# Fitting a nanobody to tRNA 2-thiouridine synthesizing protein A

A binder at this site must cover a largely nonpolar helix surface while accommodating the charged side chains and backbone groups of nearby strands. Burying nonpolar groups is generally favorable, but separating a charge from water carries a cost. The target is tRNA 2-thiouridine synthesizing protein A from Rhodobacterales, possibly one domain of it, and the binder is a nanobody (VHH).

Target sequence: MTAGAEIDARGLLCPLPVLRLRKALLSLSPGARAVLIATDPAAIIDVPHFCAEAGHRLLGMQDRPDGARAYTVQRGPDPSPDIQTDMTP

Starting nanobody: EVQLVESGGGLVQPGGSLRLSCAASGRTSSIIATGWFRQAPGQEREFVALIMKSTGRTDYSDSAKGRFTISRDNAKNTVYLQMNSLKPEDTGVYFCAAIVHSGGIHPYWGQGTQVTVSS

A model of the two together, with the target as the first chain:
Amino acid sequence: MTAGAEIDARGLLCPLPVLRLRKALLSLSPGARAVLIATDPAAIIDVPHFCAEAGHRLLGMQDRPDGARAYTVQRGPDPSPDIQTDMTP
Amino acid sequence: EVQLVESGGGLVQPGGSLRLSCAASGRTSSIIATGWFRQAPGQEREFVALIMKSTGRTDYSDSAKGRFTISRDNAKNTVYLQMNSLKPEDTGVYFCAAIVHSGGIHPYWGQGTQVTVSS
């Protein structure tokens, strides 16, 4: 059984729920799953947008009885080393 | 693919009302939620209202609560935003967004409709 991260961001407003999701995903291996629990309605756009920019996959969302929405995100692969050949200031 | 076309914007006096429409076409069966966002010149796009397709649950921004109502007509694949008691700060381009689940969950955006609230 693969343990996933659960990020409780209820009561937090943009940008905090996505920032917490980003932090949690950095601690996971590619392919691992995290669940973000958020009450901010804007997260329904913020989370897919973040996933697209960072290379993660939004697998689903589910409304909860407490009024929050759970977002299941799968951590994507690490960026290719070949692309990071020039680190100019 | 989903295409979204907004309509119903215009010029209105403070205290007035407008009804925006967001007509969806294409793979509309894959839409799981539709919402409205707005953007004034030089500002970030901000959330206004959202409706979930399967449950009909609605969510509103603090600025929209009590003044705006989002609704959906399944037969027409159209989502509406009824805007009452309009204020100058409601001025902006209103964009419809659809959350689509097809091989992943992605937003699709319309081109926007201008709403201007001015004396």

All structures and binding outcomes here are computed rather than measured. Numbering is sequential along each chain and follows no antibody scheme.

At the start, the binder's framework residues F37, F47 and W109 cover the target's helical P41 and I45, while the loops CDR1, CDR2 and CDR3 reach I44 and the strands. Each variant is made from, and compared with, the incumbent, meaning the best design so far. Replacements are always in the binder, and the residues they touch belong to the target.

## Around the helix and strands

Is predicted binding lost with D to E at position 59 and P to Y at position 107? In CDR2, D59 rests on the target's P41 and forms a salt bridge with R69, while P107 in CDR3 grazes I45 and P48.

Yes, predicted binding falls sharply. The variant has no reliable pose, so its contacts are unknown. Tyrosine may be too bulky beside the helix, though the longer acid could also contribute.

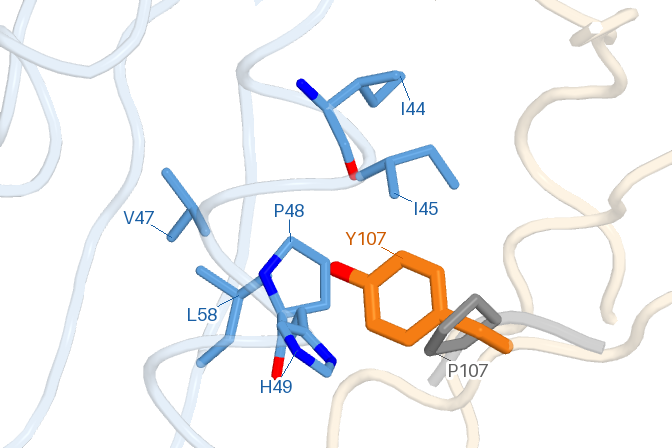
P to Y at position 107, overlaid on the earlier pose near the target's I45, P48 and H49, with the old side chain gray, the new one orange and target residues blue. The close-ups each come from a single predicted structure, whose polar contacts are dashed; the text goes by what most predictions agree on, which may be fewer bonds.

True or false: R to E at position 57 with D to H at position 59 would favor predicted binding. The binder's R57, in CDR2, lies against the target's D63 and G67, with a salt bridge to the former and a hydrogen bond to the latter's backbone, but sits near the like charge of R69. D59 pairs with R69.

False; predicted binding is about unchanged, and the incumbent stays. E57 makes no lasting contact, and H59 keeps only P41. The binder's I32 leaves M61, while L50 gains P41, and I99 and I105 gain P48. Added helix packing and relief of charge repulsion may offset the lost salt bridges.

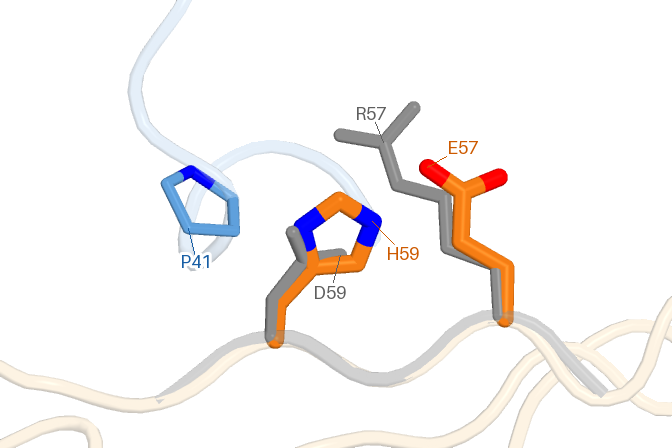
R to E at position 57 and D to H at position 59 near the target's P41, with the old binder overlaid on the new pose.

Does I to R at position 32 with G to P at position 104 weaken or strengthen predicted binding? I32 in CDR1 leans on the target's M61, and G104 in CDR3 just brushes L58.

It weakens it greatly, and no dependable pose emerges. Arginine brings charge to a nonpolar contact and proline restricts the loop's backbone, so either could be responsible.

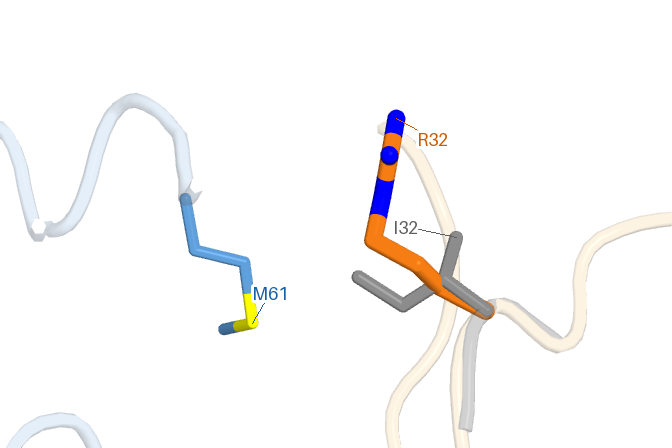
I to R at position 32, overlaid on the earlier pose beside the target's M61.

Would dropping the variant with M to Q at position 52 and S to T at position 102 mean missing a better predicted binder? M52 in CDR2 lightly touches the target's I44, D63 and R69, while S102 in CDR3 has no regular partner.

No, it is predicted to bind far worse. Q52 only grazes R69, T102 stays out of contact, and the binder's R57 stops packing against D63. Although L50 and A97 gain I45 and I99 gains P48, a polar amide may suit the edge of this patch less than methionine does. The contacts do not explain so large a drop.

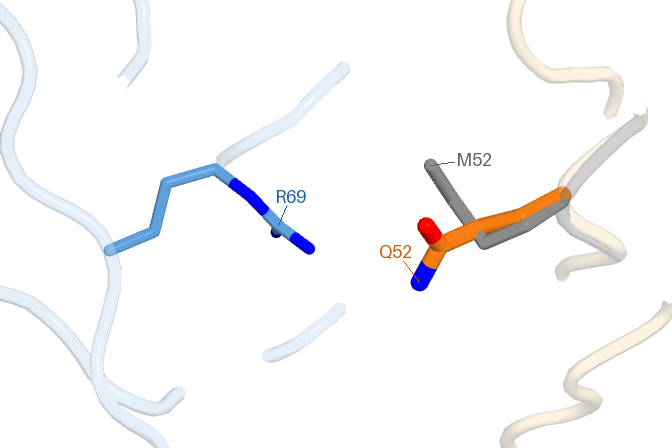
M to Q at position 52 near the target's R69, with the old binder overlaid on the new pose.

## Binder position 57 and the nonpolar contacts

Is predicted binding lost with R to S at position 57 and I to M at position 105? The binder's R57 reaches D63 and G67, and I105 in CDR3 lies across the target's strand residues L58, G60 and M61.

Yes, the predicted loss is large, and the pose is uncertain. Since the arginine has already been replaced once without a net penalty, suspicion leans toward position 105, where flexible methionine may fit the strand less snugly than branched isoleucine.

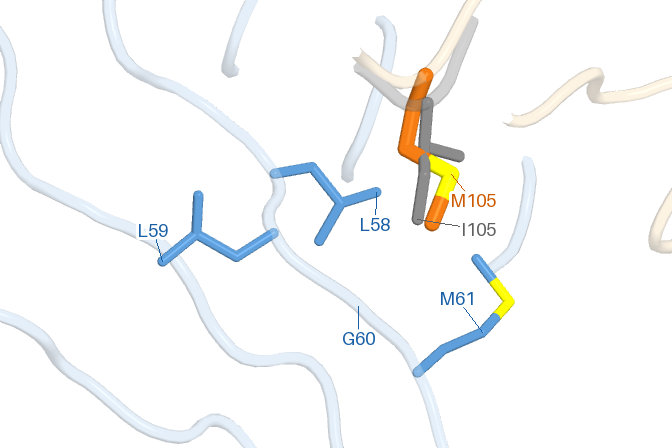
I to M at position 105, overlaid on the earlier pose beside the target's L58 through M61.

True or false: R to L at position 57 with A to L at position 97 would favor predicted binding. The arginine makes its polar contacts with D63 and G67, while A97 in CDR3 only skims the target's I45.

False; the pair strongly disfavors predicted binding and yields no trustworthy pose. Leucine might crowd I45 from position 97, or be a poor match for the charged surroundings of position 57.

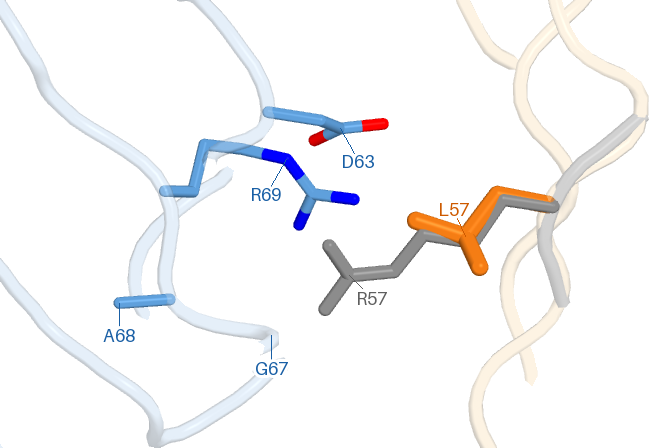
R to L at position 57, overlaid on the earlier pose near the target's D63, G67 and R69.

Does L to F at position 50 with R to Y at position 57 weaken or strengthen predicted binding? L50 in CDR2 sits against the target's I44, and the binder's R57 against D63 and G67.

It weakens it severely, with no settled pose. Both replacements add aromatic rings, and the space beside I44 may be too tight for one.

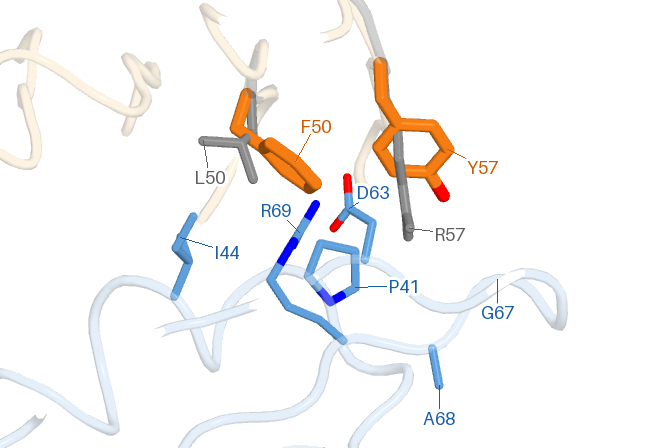
L to F at position 50 and R to Y at position 57, overlaid on the earlier pose near the target's I44, D63 and R69.

Would dropping L to K at position 50 with R to K at position 57 mean missing a better predicted binder? Again, the original residues touch I44 and the D63 and G67 pair, respectively.

No, predicted binding declines. K50 contacts P41 and I44 but brings positive charge near the target's R69, and K57 has no stable partner. The binder's D59 loses its salt bridge and I99 leaves I44, while I99, I105 and P107 gain P48. Repulsion from R69 is a plausible cost.

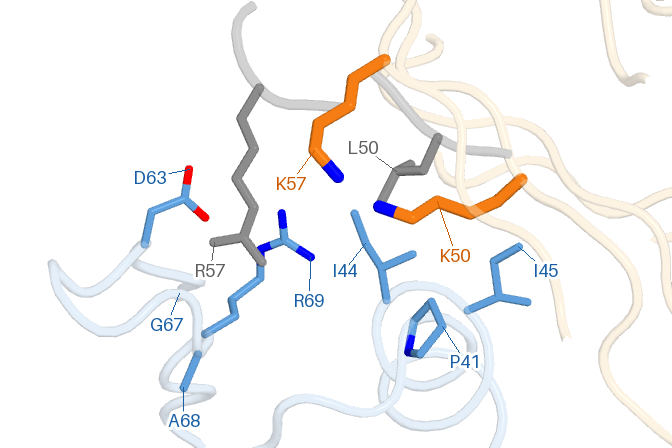
L to K at position 50 and R to K at position 57, with the target's P41, I44, D63 and R69.

Is predicted binding lost with L to F at position 50 and R to L at position 57? These again alter the binder's contacts with I44 and with D63 and G67.

Yes, predicted binding drops steeply, and no pose is reliable. Phenylalanine has now fared badly with different partners, which is consistent with crowding, though it is never tested alone.

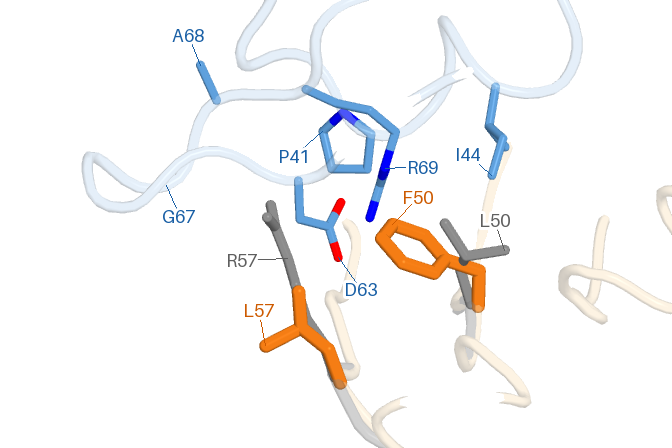
L to F at position 50 and R to L at position 57, overlaid on the earlier pose near the target's I44, G67 and R69.

## CDR2 and CDR3 across the site

True or false: L to V at position 50 with G to E at position 104 would favor predicted binding. L50 touches the target's I44, and G104 has only a glancing contact with L58.

True; predicted binding improves, and this variant becomes the incumbent. V50 keeps I44, while E104 lies against the target's own R57 and forms a salt bridge with it. The binder's A97 gains I45, and I99 and I105 gain P48. Meanwhile, the binder's I32 leaves M61, its R57 stops packing on D63, and D59 loses its bridge to R69. The new charge pair is the likeliest benefit, although the replacements are not separated.

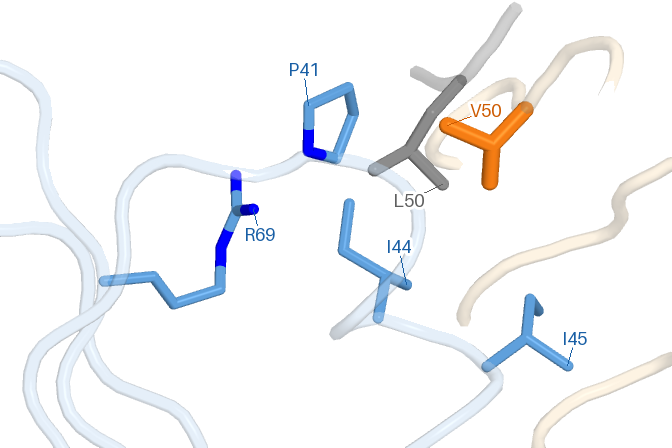
L to V at position 50, with the target's P41, I44, I45 and R69.

Does V to L at position 50 with P to A at position 107 weaken or strengthen predicted binding? In the incumbent, V50 touches I44, and P107 presses against the target's P48, H49 and A52.

It strengthens it, giving a new incumbent that carries E104, A107 and the original L50. Leucine contacts I44, and alanine only brushes I45 and P48. The binder's R57 regains its hydrogen bond to G67, D59 its bridge to R69, and I99 its contact with I44. Its M52 leaves I44, and I99 and I105 leave P48. The smaller residue at 107 may let the binder settle differently, but the restored leucine could share the credit.

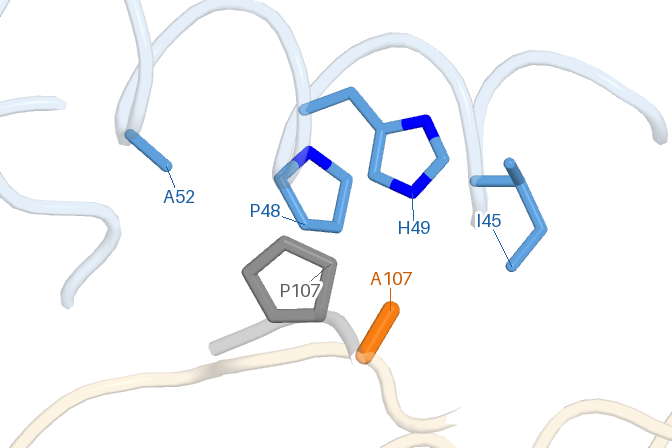
P to A at position 107, with the target's I45, P48, H49 and A52.

Would dropping L to Y at position 50 with H to L at position 101 mean missing a better predicted binder? L50 meets I44, and H101 in CDR3 hydrogen-bonds to the backbone of the target's L59.

No, its predicted binding is much poorer. Y50 touches P41 and I44 and hydrogen-bonds to R69, but the binder's D59 loses its bridge to that arginine. L101 makes no persistent contact, and I99 leaves M61. A ring at 50 again looks unfavorable, perhaps through bulk, and the lost backbone bond may add to the cost.

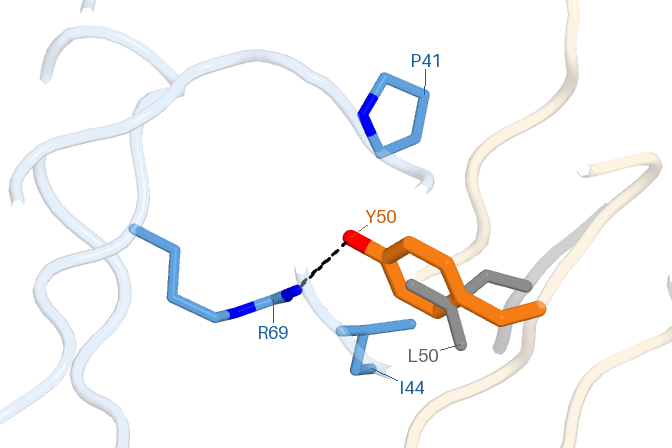
L to Y at position 50, with the target's P41, I44 and R69.

Is predicted binding lost with R to H at position 57 and I to R at position 99? The binder's R57 engages D63 and G67, while I99 in CDR3 touches the target's I44 and M61.

Yes, by a wide margin, and the prediction finds no firm pose. A long, charged side chain is probably ill suited to the nonpolar surroundings of position 99, though histidine's part is unknown.

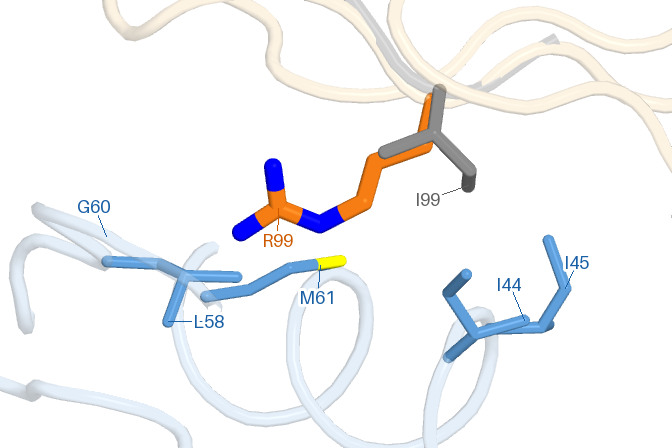
I to R at position 99, overlaid on the earlier pose near the target's I44, I45 and M61.

True or false: I to T at position 99 with H to F at position 101 would favor predicted binding. I99 contacts I44 and M61, and H101 bonds to the backbone of the target's L59.

False; predicted binding holds about level, so the incumbent remains. T99 touches I44 and hydrogen-bonds to its backbone, while F101 finds no consistent partner. The binder's A33, F37 and L50 gain I44, A42 and P41, respectively, as its R57 and D59 lose their polar bonds. Closer helix packing may balance those losses.

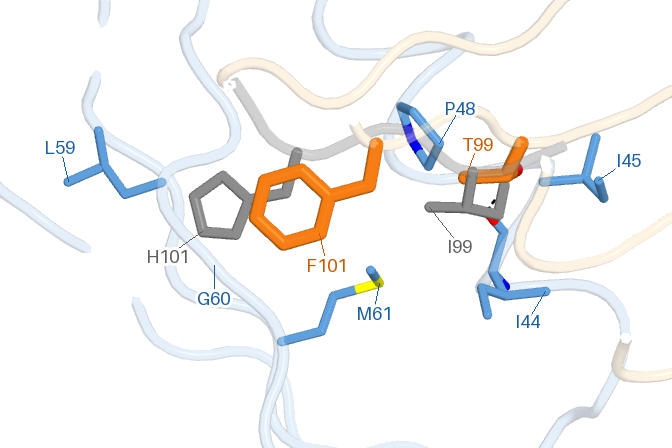
I to T at position 99 and H to F at position 101, with the target's I44, L59 and M61.

Does L to P at position 50 with E to Q at position 104 weaken or strengthen predicted binding? L50 rests on I44, and E104 forms the salt bridge with the target's R57.

It weakens it greatly, leaving the pose undetermined. Glutamine removes the charge needed for that bridge, and proline may distort the binder's backbone. Either could account for the result.

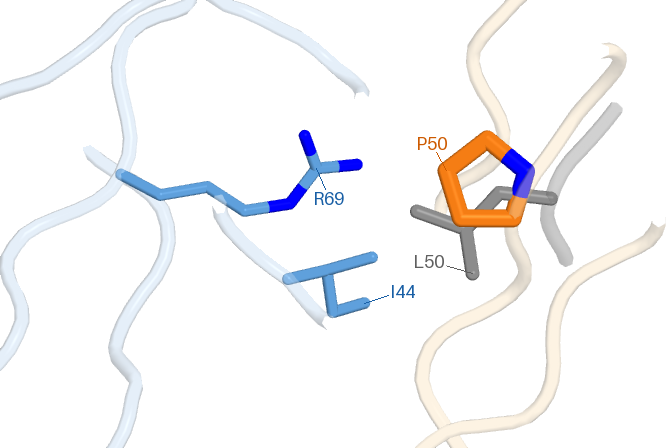
L to P at position 50, overlaid on the earlier pose near the target's I44 and R69.

Would dropping I to A at position 99 with S to T at position 102 mean missing a better predicted binder? I99 lies against I44 and M61, and S102 has no lasting contact.

Yes, it is predicted to bind better and becomes the incumbent. A99 keeps I44, and T102 remains out of contact. The binder's I32 and A33 now reach I44 and F37 gains A42, although its R57 and D59 lose their polar bonds. As with threonine, a smaller residue at 99 seems to let the helix nestle closer. T102 also appeared in a much poorer variant, so alanine is the likelier cause.

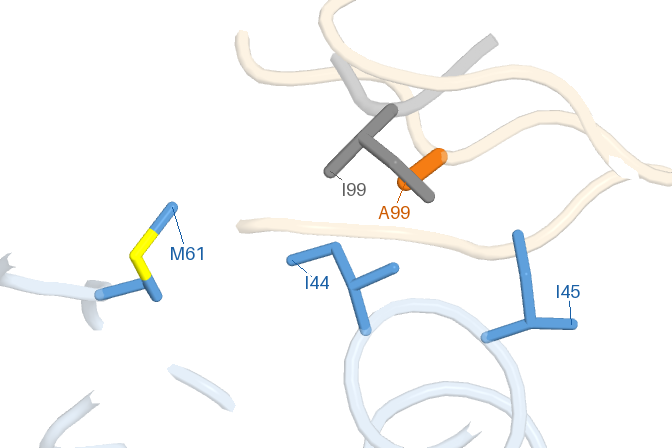
I to A at position 99, with the target's I44, I45 and M61.

## What the target asks of a binder

That last variant is the best overall, with a confidently modelled interface and far better predicted binding than the start. It carries I to A at position 99, S to T at 102, G to E at 104 and P to A at 107.

Final nanobody: EVQLVESGGGLVQPGGSLRLSCAASGRTSSIIATGWFRQAPGQEREFVALIMKSTGRTDYSDSAKGRFTISRDNAKNTVYLQMNSLKPEDTGVYFCAAAVHTGEIHAYWGQGTQVTVSS

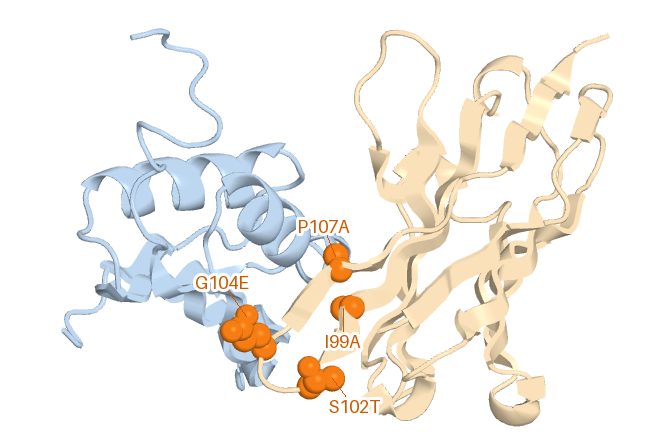
The whole final complex, with the target pale blue, the binder pale orange and side chains that differ from the start as orange spheres.

The predictions favor close nonpolar coverage of the target's helix. The binder's F37, F47 and W109 cover P41, A42 and I45, with W109 also hydrogen-bonding to H49. I32, A33, L50 and A99 surround I44. Position 50 appears to suit a medium aliphatic side chain, while alanine serves at 97, 99 and 107.

Along the strands, the predictions favor an acid at 104 facing the target's R57, and keeping I105, which spans P48, L58, G60 and M61 and makes a backbone hydrogen bond with L58. M52, against R69, also seems worth keeping. The starting salt bridges to D63 and R69 appear dispensable when helix packing improves, although most variants altering binder position 57 fare badly.

Because every replacement comes with a partner, the cautions are inferences. The predictions argue against aromatic rings, lysine or proline at 50, arginine at 32 or 99, proline at 104, and large side chains at 97 or 107.